# Reshaping a nanobody against an Anaeromassilibacillus HTH protein

The surface covered by this nanobody consisted of largely hydrophobic helical faces and adjoining loops, with charged side chains scattered among them. It belonged to an HTH cro/C1-type domain-containing protein from Anaeromassilibacillus, and the sequence used may represent a single domain.

Target: MKDKVTRDLLRMCQNFRRLRRERGISLEELSKNTLVEESLLQCLEADDVPDAFDVEQFCRMCEYFQIRPSEAFQEPKEANSDRNG

Starting nanobody: QVQLVESGGGLVQAGGSLRLSCAASGFTFPVWRMEWYRQAPGKEREGVASIGILGHGTRYADSVKGRFTISRDNAKNTVYLQMNSLKPEDTAVYYCNVLVVEDGAGAEDYWGQGTQVTVSA

Predicted starting complex, target first:
């Protein structure tokens, strides 16, 4: 069984990816608006949280998407779109 | 209830070893950064070591590098400081510090009560 931190980080990645794709935001646009390097965002999209991704970047992602930290860690809702995002 | 419980301090002779623990409980969200600080009498509190959310990304003060090792166990939500080759200069109250993100407050630091480490000559 995965520990809680690993599970929460996986949920975080899934939720950020869903929000980005649902809103039609490119990784470049997301990077510019959150000041998170695009290479780090690519890791998150692949469910990989690198050491360089820190709490300040997490907070900027939440602010950009207009969600609370608790929403970033919620079990992901099934995406409403089966289309390419 | 949010709690930080530090343990492992005590009196040890120079050259000896101690292992400090700090168990974090009562937090709903992941604890991002875990750190150890220390404060000797009459001095400012100084950073000793830090570790990132997945147990990587370690950093150390120059004065302890090579002698101290920080680690964390996310299943227990606990951070450790293995202190080897202890010197009288390491005598201080050691504090754990954890960084948690909370709704409505952003990133918040929480501090333990401290544990005394005394290294005799």
């Amino acid at each position: 069984m995965k520990d809680k931190v690993t599970r929460d980080l996986l949920r975080m990645c899934q939720n950020f990816r869903r929000l980005r794709r649902e809103r039609g935001i490119s990784l470049e646009e997301l990077s510019k608006n959150t000041l998170v390097e695009e290479s780090l965002l690519q890791c998150l999209e692949a469910d990989d949280v690198p050491d360089a991704f820190d709490v300040e970047q997490f907070c900027r992602m939440c602010e950009y998407f207009q969600i609370r930290p608790s929403e970033a860690f919620q079990e992901p809702k099934e995406a409403n779109s089966d289309r390419n995002g | 209830q949010v709690q930080l419980v530090e343990s492992g301090g005590g009196l040890v002779q120079a050259g000896g070893s101690l292992r400090l623990s700090c168990a974090a409980s009562g937090f709903t969200f992941p604890v991002w950064r875990m750190e150890w600080y220390r404060q000797a009498p009459g001095k400012e509190r100084e950073g000793v070591a830090s570790i990132g959310i997945l147990g990587h990304g370690t950093r150390y003060a120059d004065s302890v590098k090579g002698r101290f090792t920080i680690s964390r166990d996310n299943a227990k939500n606990t951070v450790y400081l293995q202190m080897n080759s202890l010197k009288p200069e390491d005598t201080a109250v050691y504090y754990c510090n954890v960084l948690v993100v909370e709704d409505g407050a952003g990133a918040e630091d929480y501090w333990g009560q401290g544990t005394q480490v005394t290294v005799s000559a």

All structures here were modelled, and every verdict on binding was predicted from those models, not measured. Residues are numbered sequentially along each chain, without an antibody numbering scheme.

Initially, the binder's CDR1 placed W32 against target M12, F53, D54, V55 and F58, while binder R33 formed salt bridges with target D54 and E56. CDR2 covered target V5, L9, V49 and D51, and CDR3 reached from target V55 across to S70. Each variant was made from, and compared with, the best design so far, called the template.

## D103L

In CDR3, D103 formed a salt bridge with target R68 and hydrogen bonds with the backbone and side chain of target S70. Leucine was predicted to destabilize the complex greatly. No reliable binding pose emerged, probably because leucine, though similar in size, can neither pair with a charge nor accept side-chain hydrogen bonds.

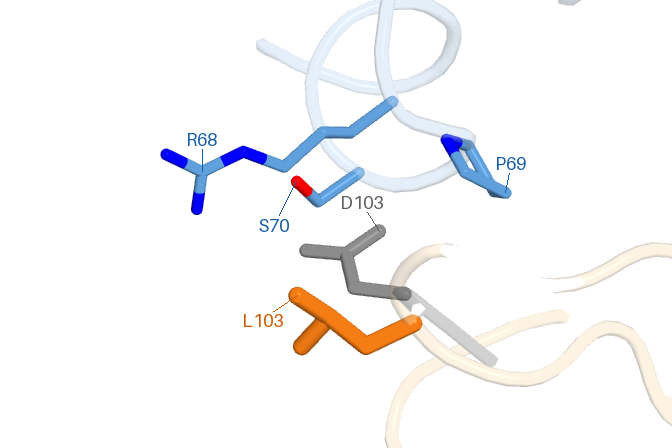
D103L is shown with the old side chain gray, the new one orange, and target R68, P69 and S70 blue. Only one of the repeated predictions is pictured each time, with dashes for its possible hydrogen bonds; the text counts only contacts that most of the models share.

## F29K

Lysine replaced F29, a CDR1 residue that rested against target S70 and F73. The predicted effect was strongly negative, and the binder could not be placed with confidence. Burying a charge beside an aromatic ring in a nonpolar patch was probably costly.

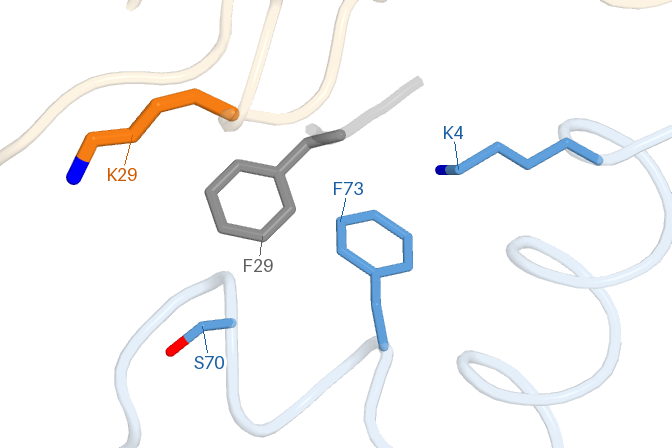
F29K is overlaid on the template's pose near target K4, S70 and F73.

## F29W/I53A

This variant enlarged F29, beside target S70 and F73, and shortened CDR2's I53, which lay against target V5 and L9. Together the replacements were predicted to destabilize the complex. W29 kept the same partners and binder W32 gained target L9, but A53 only grazed V5 and L9. Lost hydrophobic packing was a plausible cause, although neither replacement was tested alone.

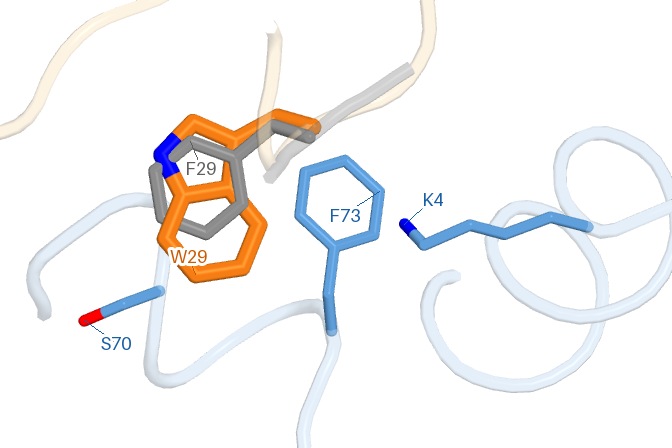
F29W appears with target K4, S70 and F73.

## P30K

CDR1's P30, nestled against target D8 and F73, became lysine. A large negative effect was predicted, with no dependable pose. Lysine might have paired with D8, but proline's compact shape and backbone restraint apparently mattered more.

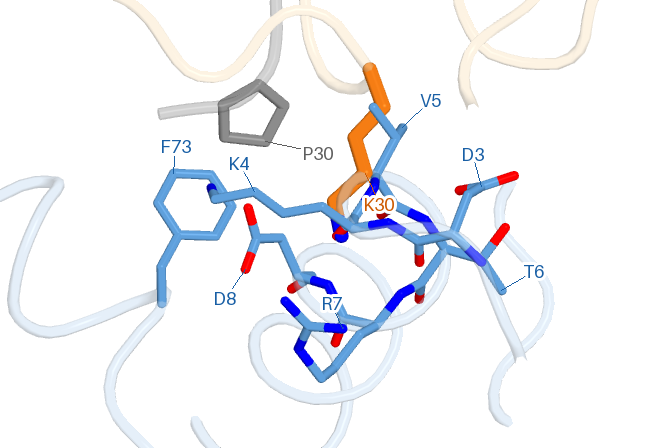
P30K is superimposed on the template's pose beside target V5, D8 and F73.

## L54F/E102F

Phenylalanine replaced both L54, which contacted target L9 and V49 from CDR2, and E102, which skimmed target P69 from CDR3. The predicted effect was negative. Both rings merely reproduced the earlier contacts, leaving the decline unexplained.

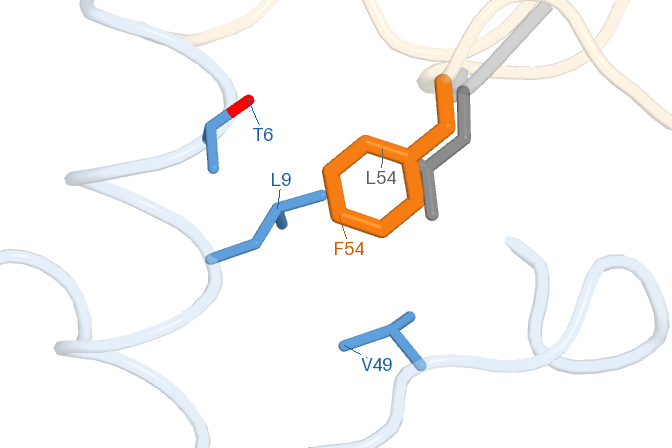
L54F is drawn with target T6, L9 and V49.

## L99V/A105G

Two CDR3 side chains were trimmed: L99, which touched target V55, and A105, which had no lasting target contact. The pair was predicted to stabilize the complex greatly and became the template. V99 still met V55, G105 remained free of steady contacts, and binder F29 gained target P69. The smaller residues may have let the loops settle better, but their contributions could not be separated.

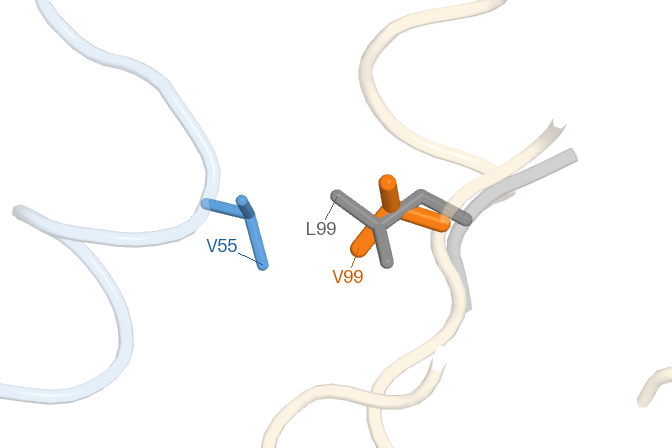
L99V is shown beside target V55.

## T28D

Aspartate replaced T28 in CDR1, whose backbone hydrogen-bonded to target K4. The predicted effect was strongly negative, and no trustworthy pose was found. A backbone bond does not explain a side-chain preference, though the new charge may have disturbed the loop or repelled target D8.

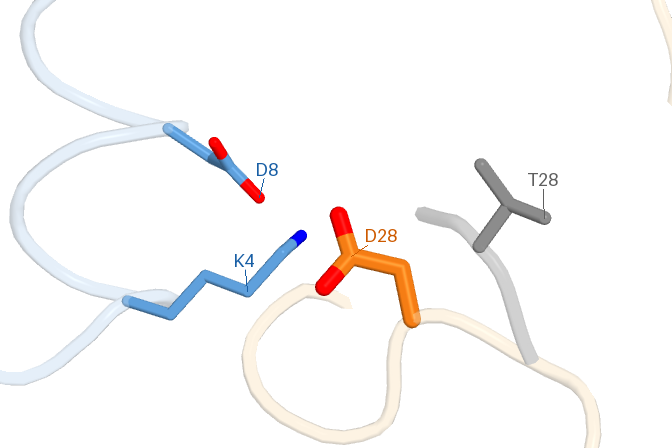
T28D is laid onto the template's pose near target K4 and D8.

## P30D

Binder P30, against target D8 and F73, was changed to aspartate. This was predicted to destabilize the complex severely, leaving the pose uncertain. Repulsion from D8 was possible, but the similar result with lysine suggested a shared problem, such as losing the proline ring.

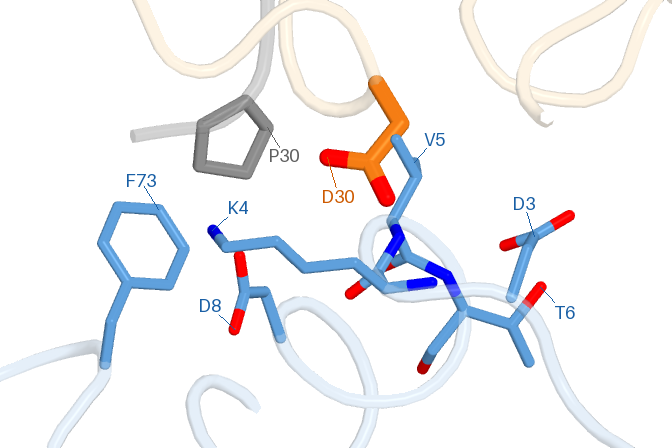
P30D is overlaid on the template's pose with target K4, D8 and F73.

## T28N/P30N

Asparagine replaced both T28, the backbone partner of target K4, and P30, next to target D8 and F73. The predicted effect was large and negative, again without a reliable pose. Neutral polar residues thus fared poorly too, perhaps because CDR1 depended on proline for its shape.

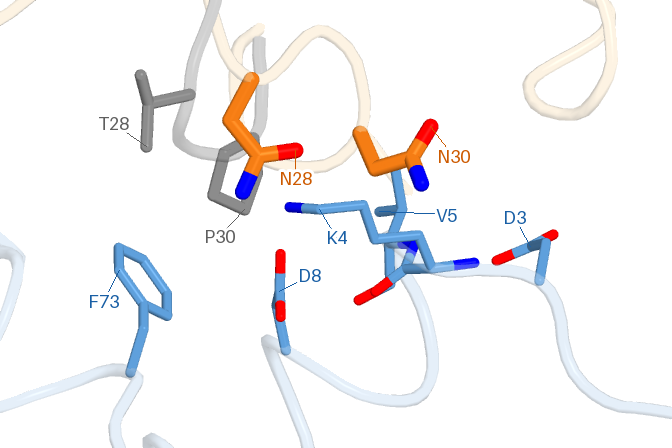
T28N/P30N is placed on the template's pose near target K4, D8 and F73.

## F29L/D103G

Before these replacements, binder F29 touched target P69, S70 and F73, while binder D103 lay against target R68 and hydrogen-bonded to S70. The variant was predicted to destabilize the complex greatly. L29 missed F73, G103 held no steady contact, and binder R33 lost its salt bridges, although binder A107 gained target V55. Losses across both loops probably added up.

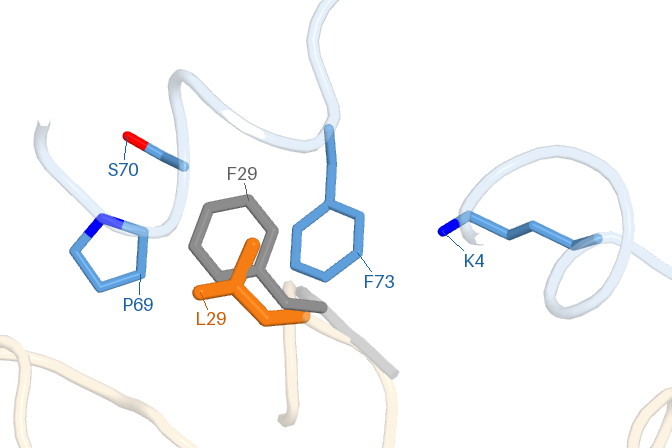
F29L appears among target K4, P69, S70 and F73.

## V99P/A107F

Within CDR3, proline replaced V99, against target V55, and phenylalanine replaced A107, which only brushed target V55 and C59. The predicted effect was positive, and both were carried into the template.

P99 retained V55, while F107 spread over target V55, E56 and C59. Binder R33 added packing and a backbone hydrogen bond with target D54. In exchange, binder T28 lost its bond to target K4, and binder V101 and D103 stopped packing against target C59 and S70, respectively. The aromatic ring may have covered unused surface while proline steadied the loop, but neither was examined separately.

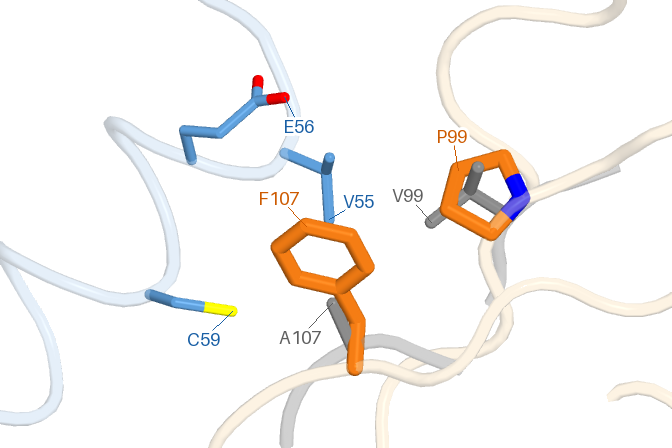
V99P/A107F is shown with target V55, E56 and C59.

## G106V

Valine replaced G106, a CDR3 residue in faint contact with target C59. A strongly negative effect was predicted. V106 made no persistent target contact, and so small a loss hardly explained the result. The loop may have needed a backbone turn that glycine adopts more easily.

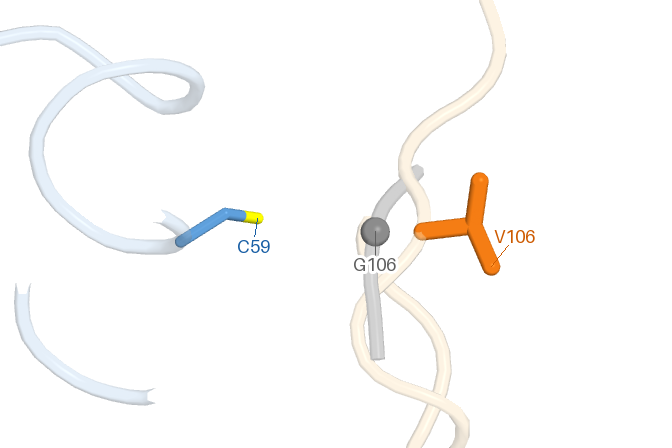
G106V is drawn with target C59.

## F29H

Binder F29, lying across target P69, S70 and F73, became histidine. This replacement was predicted to destabilize the complex sharply. H29 kept only F73, binder W32 lost target L9, and binder R33 lost its backbone bond to target D54. A smaller, more polar ring seemed poorly suited to this patch.

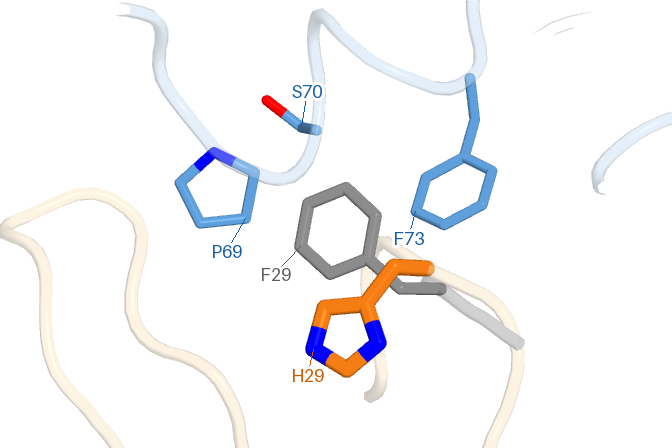
F29H appears beside target P69, S70 and F73.

## F29M

Methionine was next to replace F29 against target P69, S70 and F73. It was predicted to stabilize the complex, and this variant became the template. M29 preserved those contacts, and binder V101 regained target C59. A flexible, nonpolar chain probably fitted the patch more comfortably, suggesting that reach and hydrophobicity mattered more than aromaticity.

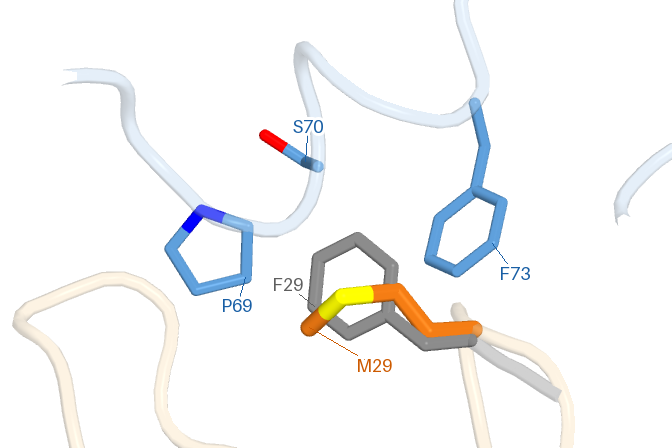
F29M appears beside target P69, S70 and F73.

## L54M/P99Q

This variant altered binder L54, now packed against target L9, and binder P99, against target V55. Its predicted effect was negative. Both new residues kept those partners, binder T28 recovered its bond to target K4, and binder P30 reached target V5. However, binder W32 lost L9, and binder R33 lost its packing and backbone bond with target D54. These indirect losses may have outweighed the gains.

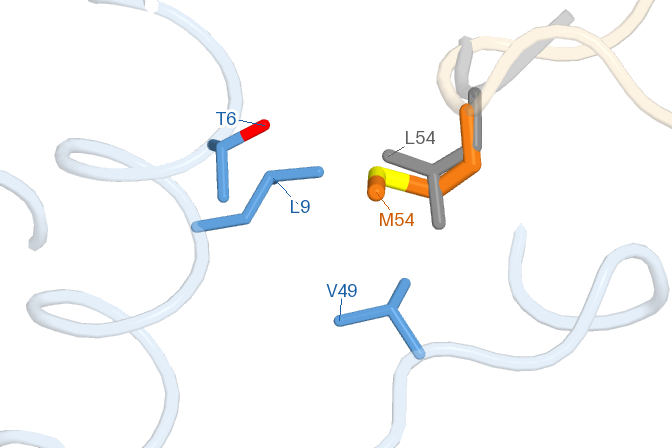
L54M is shown with target T6, L9 and V49.

## P99F/D103T

Phenylalanine replaced P99, beside target V55, and threonine replaced D103, the polar partner of target R68 and S70. The combination was predicted to destabilize the complex. F99 held V55 and binder T28 bonded to target K4 again, but T103 merely brushed target R68 and P69. Losing aspartate's salt bridge and hydrogen bonds was the likely cost, in line with D103L, though F99 may have contributed.

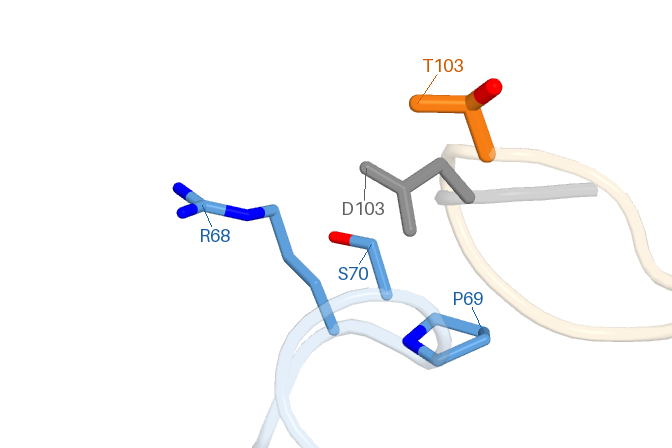
D103T is drawn with target R68, P69 and S70.

## P30K/F107M

Binder P30 touched target D8 and F73, and binder F107 covered target V55, E56 and C59. Replacing them with lysine and methionine had a strongly negative predicted effect, with no convincing pose. P30K alone had done likewise in an earlier template, so little could be inferred about M107.

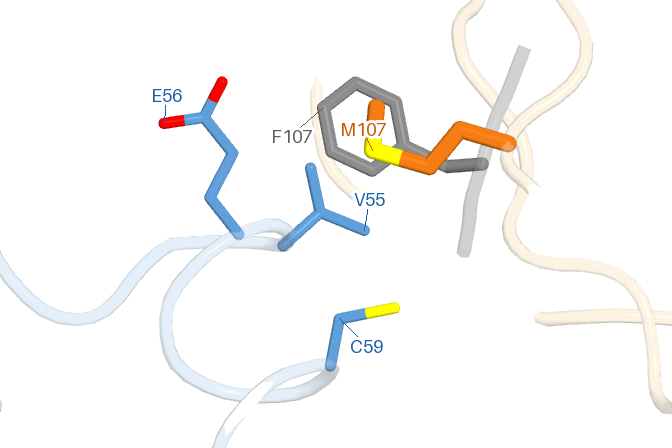
F107M is shown near target V55, E56 and C59.

## P30L/L54F

Larger hydrophobic residues replaced P30, against target D8 and F73, and L54, against target L9. The predicted effect was negative. L30 contacted target V5, L9 and F73 but not D8, F54 touched V5 and L9, and binder W32 lost target M12. Unlike the variants with polar residues at position 30, this one retained a pose, but the added bulk may have shifted W32.

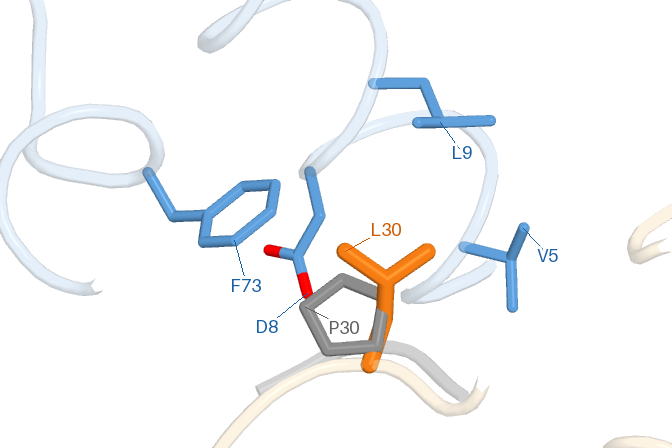
P30L appears among target V5, D8, L9 and F73.

## The final design: F29M/L99P/A105G/A107F

The best design was the template established by F29M, with position 99 having passed through valine to proline. Relative to the starting nanobody, its replacements were predicted to stabilize the complex greatly, and its interface was modelled with confidence.

Final nanobody: QVQLVESGGGLVQAGGSLRLSCAASGFTMPVWRMEWYRQAPGKEREGVASIGILGHGTRYADSVKGRFTISRDNAKNTVYLQMNSLKPEDTAVYYCNVPVVEDGGGFEDYWGQGTQVTVSA

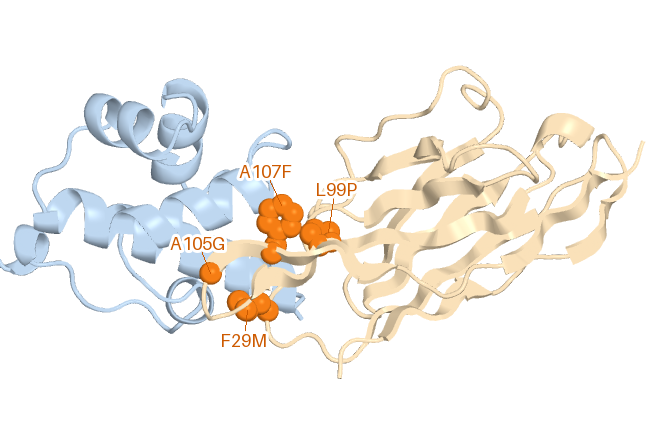
The whole final complex is shown with the target pale blue, the binder pale orange, and side chains that differ from the start as orange spheres.

## What this target wants from a binder

The predictions favored a hydrophobic core flanked by specific polar contacts. Binder W32 spanned the target surface around M12, F53 and F58, and binder R33 paired with target D54 and E56. Binder H56 and G57 hydrogen-bonded to target D51. None of these binder residues was varied, so their importance was inferred from contacts alone.

Among the binder positions tested, the models preferred methionine at 29, long and nonpolar enough to span target P69 to F73, proline at 30, and aspartate at 103 for target R68 and S70. Aliphatic I53 and L54 suited the helix carrying target V5 and L9. In CDR3, the favored combination was a compact residue at 99, glycines at 105 and 106, and an aromatic ring at 107 over target V55, E56 and C59, although most of that evidence came from paired replacements.

The predictions argued against charged or polar residues at binder positions 29 and 30, aspartate at 28, valine at 106, and removing the carboxylate at 103. Variants carrying phenylalanine or methionine at 54 also fell short, so added hydrophobic bulk did not by itself ensure better predicted binding.